# Design review: a minibinder against an Allobacillus SLAP domain-containing protein

The target was a SLAP domain-containing protein from Allobacillus, and the sequence used may represent a single domain of it.

Target sequence: MKVILSIAVGGNKVQQLLYHSAWNKQVDSTLDQQIQKAYIQTRDDEDQVIVPLRQAVNHKGDYLLTVLLHNRKQQTLNLSTVHLSVSSPNFKANQQQFSSAEWSIAPMTSAPWTFIFSQANYSGELTDDVSNLTIDITSFESN

The site combined a stretch of helix and loop from H20 to D28, a strand and loop from R54 to L64, and a largely hydrophobic surface around F98, W113 and I116. The binder had 64 residues and three helices.

Starting design: MELTEEQREEFKRLFAILESDEDDLSEEEYERFYQLLVIGDGGPPSPELFAQEAFAYYMQNVAQ

Here is the predicted structure of the unmutated complex.
Amino acid sequence: MKVILSIAVGGNKVQQLLYHSAWNKQVDSTLDQQIQKAYIQTRDDEDQVIVPLRQAVNHKGDYLLTVLLHNRKQQTLNLSTVHLSVSSPNFKANQQQFSSAEWSIAPMTSAPWTFIFSQANYSGELTDDVSNLTIDITSFESN
Amino acid sequence: MELTEEQREEFKRLFAILESDEDDLSEEEYERFYQLLVIGDGGPPSPELFAQEAFAYYMQNVAQ
């Protein structure tokens, strides 16, 4: 678990990067550096809540999307269900629902996350360049 | 194929140890954890995708 010390201004917490414990000890150094770079580059842009980092196709042909999530609120974001779709000029992952009992992001906290889309829900050609991806998170739900 | 209920609970126990700051898995426990991931996820993940696959598999299929 990785925490950057924050100094509150006027009683408000400032953005920090905190990996969900489920990542701990398994993140290789290349991915870790990529996450930290994306965090530094985007932490001050309050309009940005999801940043694409990597995409890939796994051993089963499913689509993996790794992103950096930013909770910009001063309250915990409790996410039981997220709807996510992805598009670029030559690729589309149709909206898929993702649920987890452990999906919670602390106030003003950024966290890396990977989503696996089933093979039936995407089409087209992947590239290593994620800069052309448009990601639509259509709902967040609080418990 | 999917894990059985007993295998799912075993995976959860091993994953909780892996998440802990105070404990770590034994060599035998790491091997068992890997075997359970291979069973549940339908084959060995690519080495370069292992962390991402393990995280996503857990969150989407086990932590329900």

Every structure and binding outcome here was computed, and none was measured. Each design was made by mutating the running best, initially the starting design, and was then compared with it.

## Helix 3 and helix 1

The binder was altered by E53L in helix 3 and A63H in the tail, and its predicted grip on the target was greatly loosened. Binder E53 had hydrogen-bonded to target N58, while A63 had rested against target E102. The variant could not be placed reliably on the target. Leucine cannot make glutamate's hydrogen bond, which may have mattered, but either mutation could have been responsible.

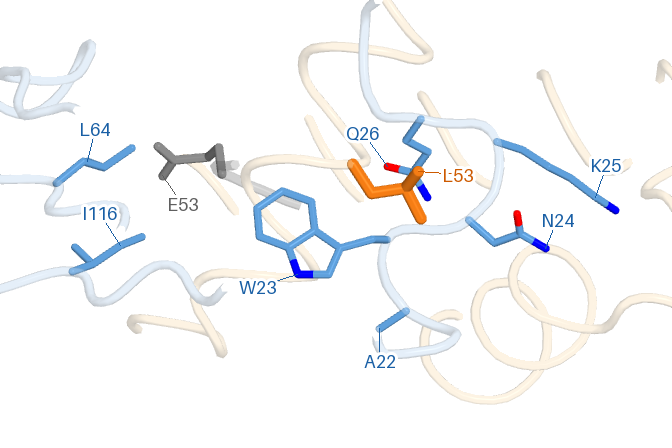
E53L is overlaid on the earlier pose near target W23, Q26, L64 and I116, with the old side chain gray, the new one orange and target residues blue. The close-ups each come from a single predicted structure, whose polar contacts are dashed; the description keeps to bonds found in a majority of the models.

Per the model, E19M in helix 1 with F55H in helix 3 probably impaired recognition of the target severely. Binder E19 had touched target A22, and F55 had nestled among target H20, A22, W23 and W113. No dependable binding arrangement emerged. The more polar histidine may have suited that aromatic cluster poorly, although its effect was not isolated.

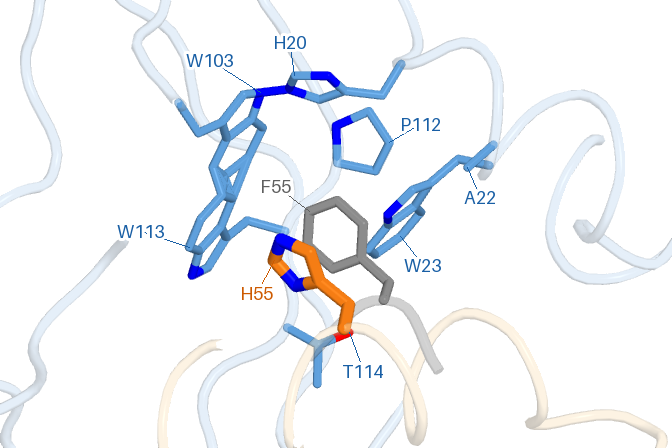
F55H is shown with target H20, A22, W23 and W113.

E53G with A54G likely disfavored complex formation strongly. Binder E53 lost the side chain that had engaged target N58, whereas A54 had made no lasting contact. The variant's position on the target was uncertain. Adjacent glycines tend to destabilize a helix, so the damage may have extended along helix 3.

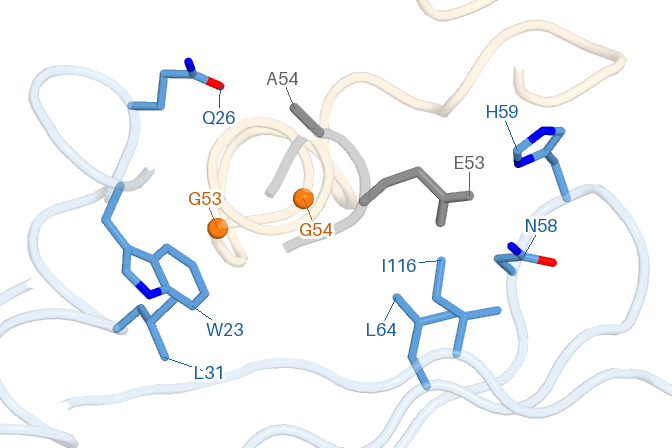
E53G and A54G are overlaid on the earlier pose near target W23, Q26, N58 and L64.

## The end of helix 2 and the following loop

D41E at the end of helix 2 and E48D in the loop left the design a weaker binder in the prediction. Binder D41 had only grazed target K60; E41 bonded to it through the main chain but brought its negative charge close to target D62. Binder D48 lost E48's faint contact with target D28 and R54. Charge repulsion may have outweighed the new contacts between helix 1 and target H20.

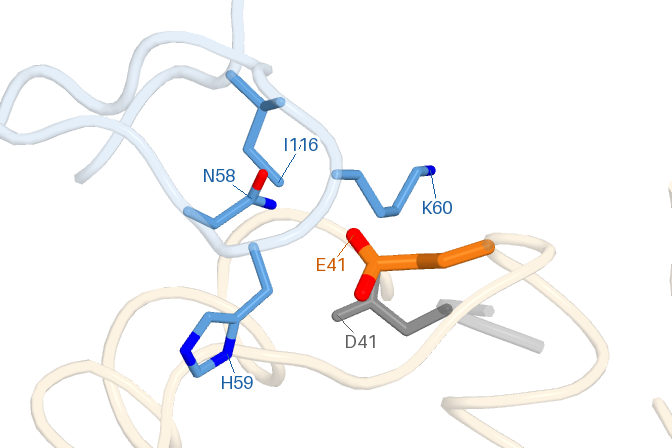
D41E is shown with target N58, H59, K60 and I116.

The P45S variant was predicted to bind the target better and became the running best. In the binder's loop, proline had merely brushed target H59, whereas serine hydrogen-bonded to the backbone of target V57. A small hydroxyl side chain suits an exposed strand backbone, and removing the proline ring may also have let the loop settle. In this model, binder D41 bonded to target N58 through both side chain and backbone.

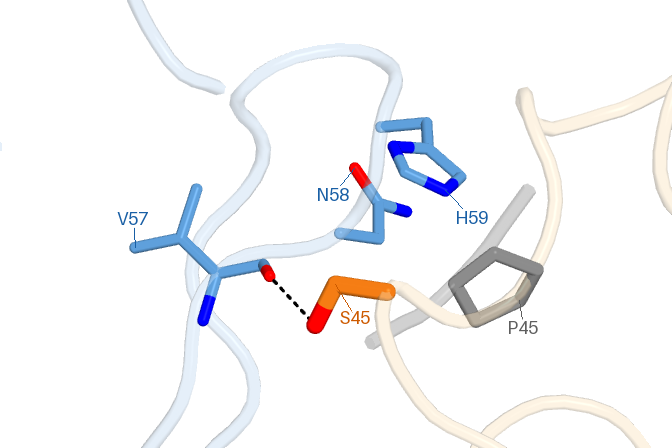
P45S is shown with target V57, N58 and H59, with the earlier binder overlaid on the new pose.

For D41G with G42P, predicted affinity declined sharply from the running best. Binder position 41 exchanged its bonds to target N58 for a backbone bond to target K60. Binder P42, replacing a glycine that had made little contact, lay against target N58 and I116 and bonded through its backbone to target H59. However, binder S45 lost its bond to target V57, and E53 its packing against target N58. The new contacts apparently did not replace the old polar network.

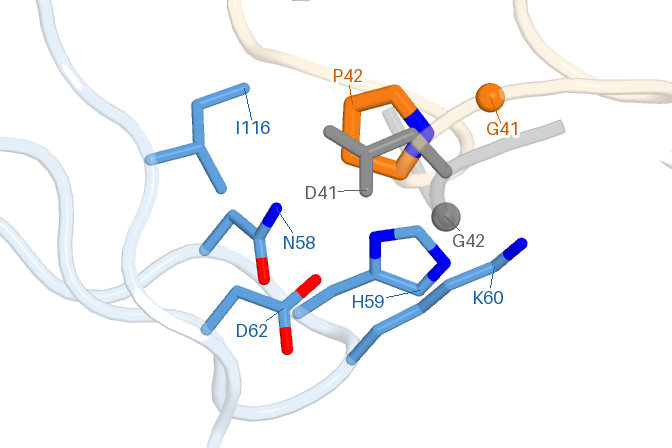
D41G and G42P are shown with target N58, H59, K60 and D62.

## The aromatic cluster and the strand-facing loop

The binder was altered by F55H and M59L in helix 3, and its modelled grip was much loosened. Binder H55 kept phenylalanine's contacts with target H20, W23 and W113 and added a hydrogen bond to that W23. Binder L59 left methionine's partners, target H20 and W103, for target W113 and S100. Elsewhere, binder D24 lost its salt bridge to target K25. With contacts both gained and lost, the size of the decline was not readily explained.

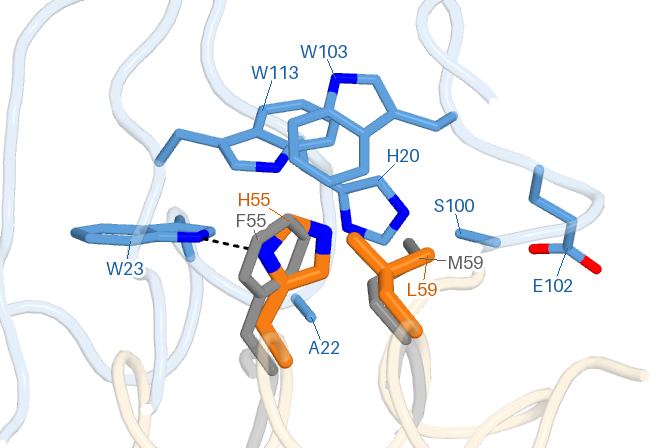
F55H and M59L are shown with target H20, W23, W103 and W113.

Per the model, D41F probably impaired recognition to a large degree. The binder's new ring lay against target N58, L64 and I116, and the backbone bond to target N58 survived, but the side-chain bond was gone. The neighboring loop also lost its bonds to target V57 and H59, although new links formed to target K60 and R54. This single mutation suggested that a short polar side chain seated the loop better than a bulky hydrophobic one.

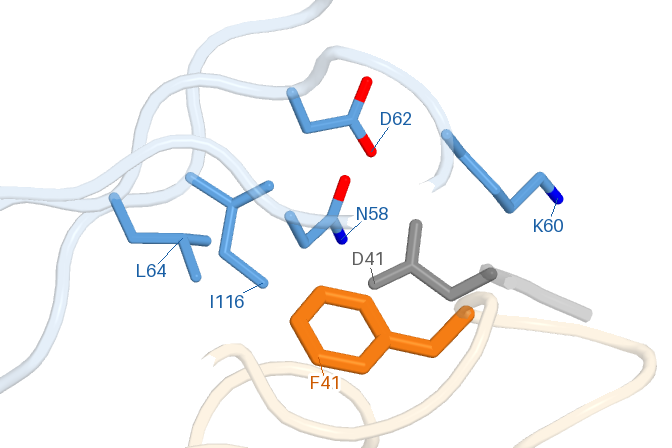
D41F is shown with target N58, D62, L64 and I116.

The loop mutations G43S and E48M likely disfavored complex formation heavily. Binder G43 had shared a main-chain hydrogen bond with target H59, and E48 had leaned on target D28. The model found no trustworthy placement for the variant. Glycine may have allowed a turn that serine could not easily adopt, but the two mutations were not separated.

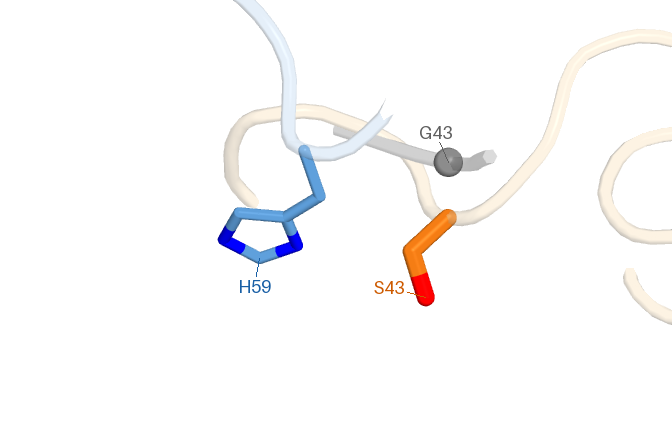
G43S is shown with target H59.

F50V and F55Y in helix 3 left the design a far weaker predicted binder. Binder F50 had lain against target Q26, which the shorter valine scarcely reached. Binder Y55 stayed in the aromatic cluster and gained a hydrogen bond to target H20. Further away, binder D24 lost its salt bridge to target K25, and D41 its backbone bond to target N58. Either the reduced packing or the added hydroxyl could have shifted the fit.

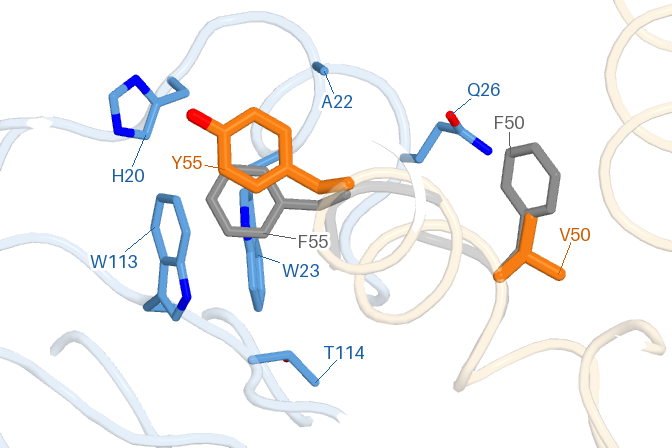
F50V and F55Y are shown with target H20, W23, Q26 and W113.

The variant carrying D24N and E48Y was computed to bind much worse. These binder loop positions had supplied a salt bridge to target K25 and packing against target D28, respectively. The new complex was too uncertain for its contacts to be read. Neutral asparagine cannot form a salt bridge, though the bulky tyrosine may also have contributed.

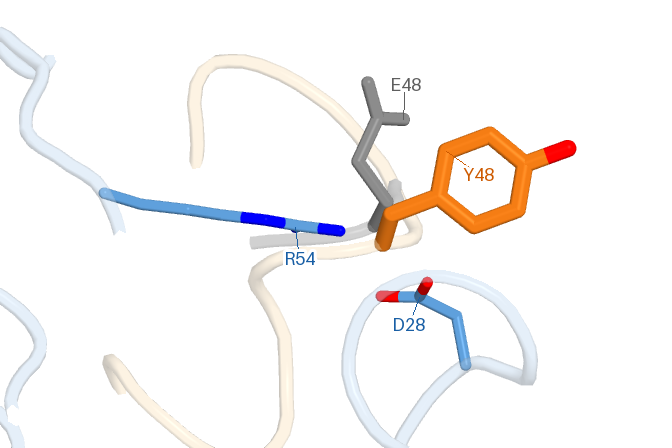
E48Y is shown with target D28 and R54.

## The C-terminal end of helix 3

For M59D, predicted affinity fell steeply from the running best. Binder M59 had rested against the rings of target H20 and W103, and the variant had no reliable docking position. Aspartate is short, charged and costly to remove from water, so it was probably a poor substitute on this aromatic surface.

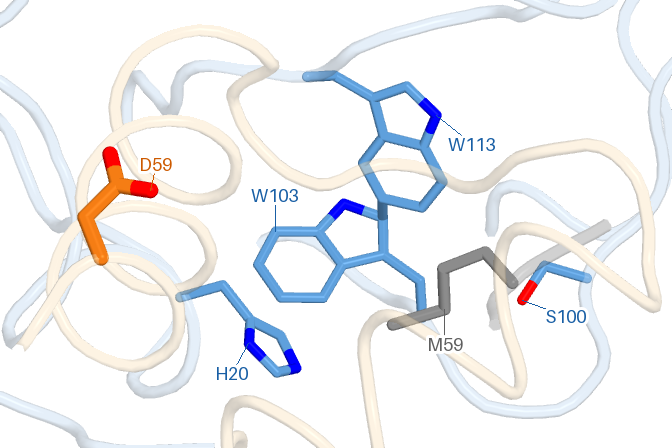
M59D is overlaid on the earlier pose near target H20, S100, W103 and W113.

The binder was altered by L49I and M59R, and its expected grip was greatly loosened. Binder L49, in the loop before helix 3, had touched target A56, while M59 had met target H20 and W103. Again the complex was poorly defined. Arginine offered length but also charge, consistent with a preference for a neutral residue at 59, although the branched isoleucine could have shared the blame.

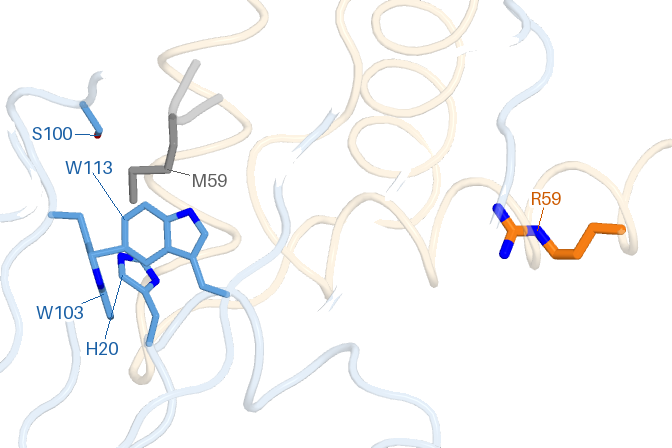
M59R is overlaid on the earlier pose near target H20, S100, W103 and W113.

Per the model, D23E in the loop after helix 1, together with M59S, probably impaired recognition badly. Binder position 23 kept its backbone bond to target K25. Binder S59 gave up methionine's packing and only skimmed target S99, S100 and W113, while F55 picked up contact with target W103. Serine was plausibly too small to fill the space.

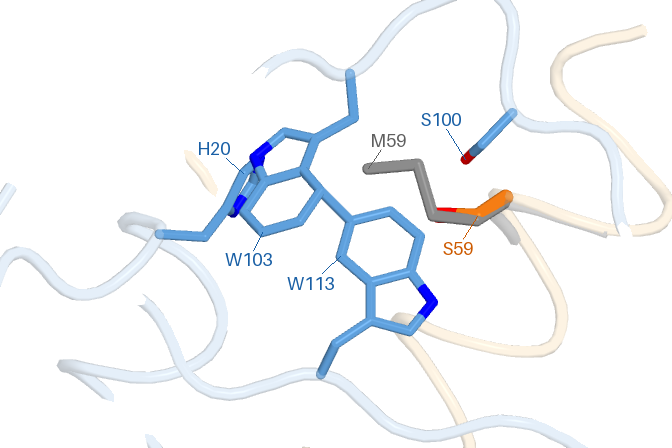
M59S is shown with target H20, S100, W103 and W113.

D23E with V62I likely favored complex formation, and both mutations joined P45S in the running best. Binder E23 made the same backbone bond to target K25 as aspartate had, and position 62 in helix 3 had no steady contact before or after, so local contacts did not explain the gain. Elsewhere, binder A63 gained a main-chain bond with target A101 and L18 met target A22, while P44 lost its bond to target H59. Because D23E was tolerated here, M59S was the likelier cause of the preceding decline.

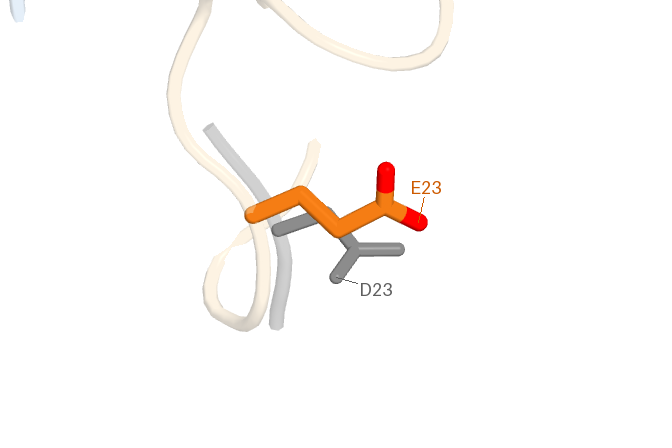
D23E is shown with no target residue near enough to be drawn.

P44S in the loop and Y58F in helix 3 left the design a much weaker binder in the model. Binder S44 made a backbone bond to target H59, which proline had only grazed. Binder Y58 had packed against and hydrogen-bonded to target E102, but F58 held no lasting contact. Binder M59 also lost its contacts with target S100, and Q52 its bond to target T66. The tyrosine hydroxyl may have anchored this end of the helix, though it was not tested alone.

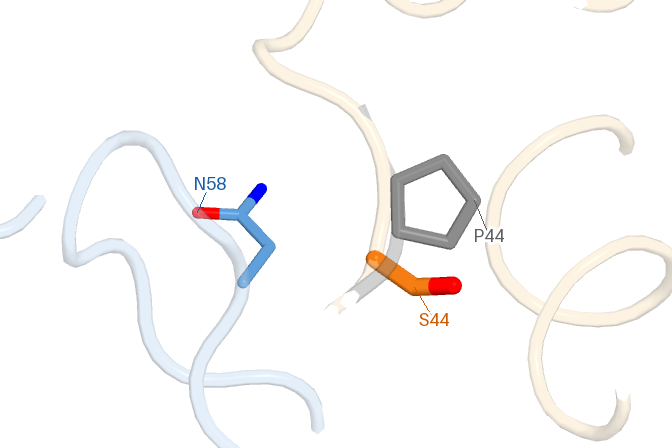
P44S is shown with target N58.

## Helix 1 against target A22 and K25

The variant carrying F15A and L18Y in helix 1 was predicted to bind better and became the running best. Binder A15 gave up phenylalanine's packing against target H20 and A22. Binder Y18 kept leucine's contact with target A22 and its backbone bond to target K25, traded packing on target Q26 for K25, and added hydrogen bonds to the backbones of target A22 and K25. Tyrosine's ring and hydroxyl plausibly suited this stretch, perhaps with room freed by alanine, but neither mutation could be credited alone. Further off, the binder gained contacts with target R54 and K60 and lost bonds to target V57 and H59.

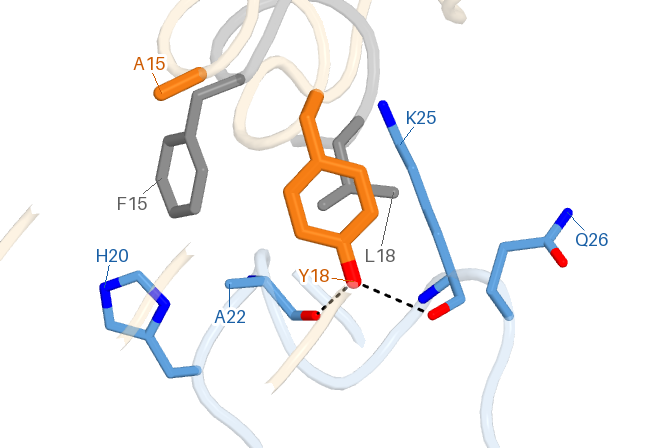
F15A and L18Y are shown with target H20, A22, K25 and Q26.

## The whole interface

The best design overall carried F15A, L18Y, D23E, P45S and V62I. It was predicted to bind far better than the starting design, and its interface was modelled with confidence.

Final design: MELTEEQREEFKRLAAIYESDEEDLSEEEYERFYQLLVIGDGGPSSPELFAQEAFAYYMQNIAQ

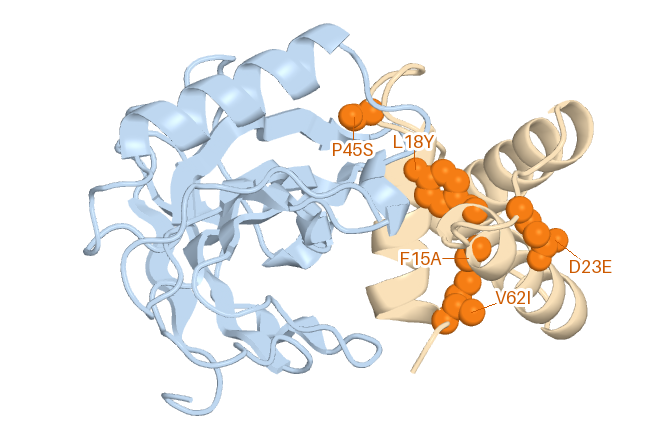
The final complex is shown with the target pale blue, the binder pale orange and the side chains that differ from the start as orange spheres.

The predictions favored a helix 3 that covered the target's hydrophobic surface: binder F55 against target H20, A22 and W113, a small A56 against target T114 and I116, and a long, neutral M59 against target S100 and W113. Binder Q52 and Q60 combined packing with hydrogen bonds to the target's backbone.

On either side, they favored polar contacts. Target K25 was held by binder Y18, an acidic D24 and nearby backbone groups. Target N58 was met by a short, polar D41, and binder S45 offered a hydroxyl first to target V57 and finally to target R54, which also paired with binder E53.

The predictions argued most directly against aspartate at binder position 59 and phenylalanine at 41. Paired mutations gave less specific warnings against other replacements at those positions, histidine or tyrosine at 55, glycines in helix 3, and the loss of G43, E48, E53 or the Y58 hydroxyl.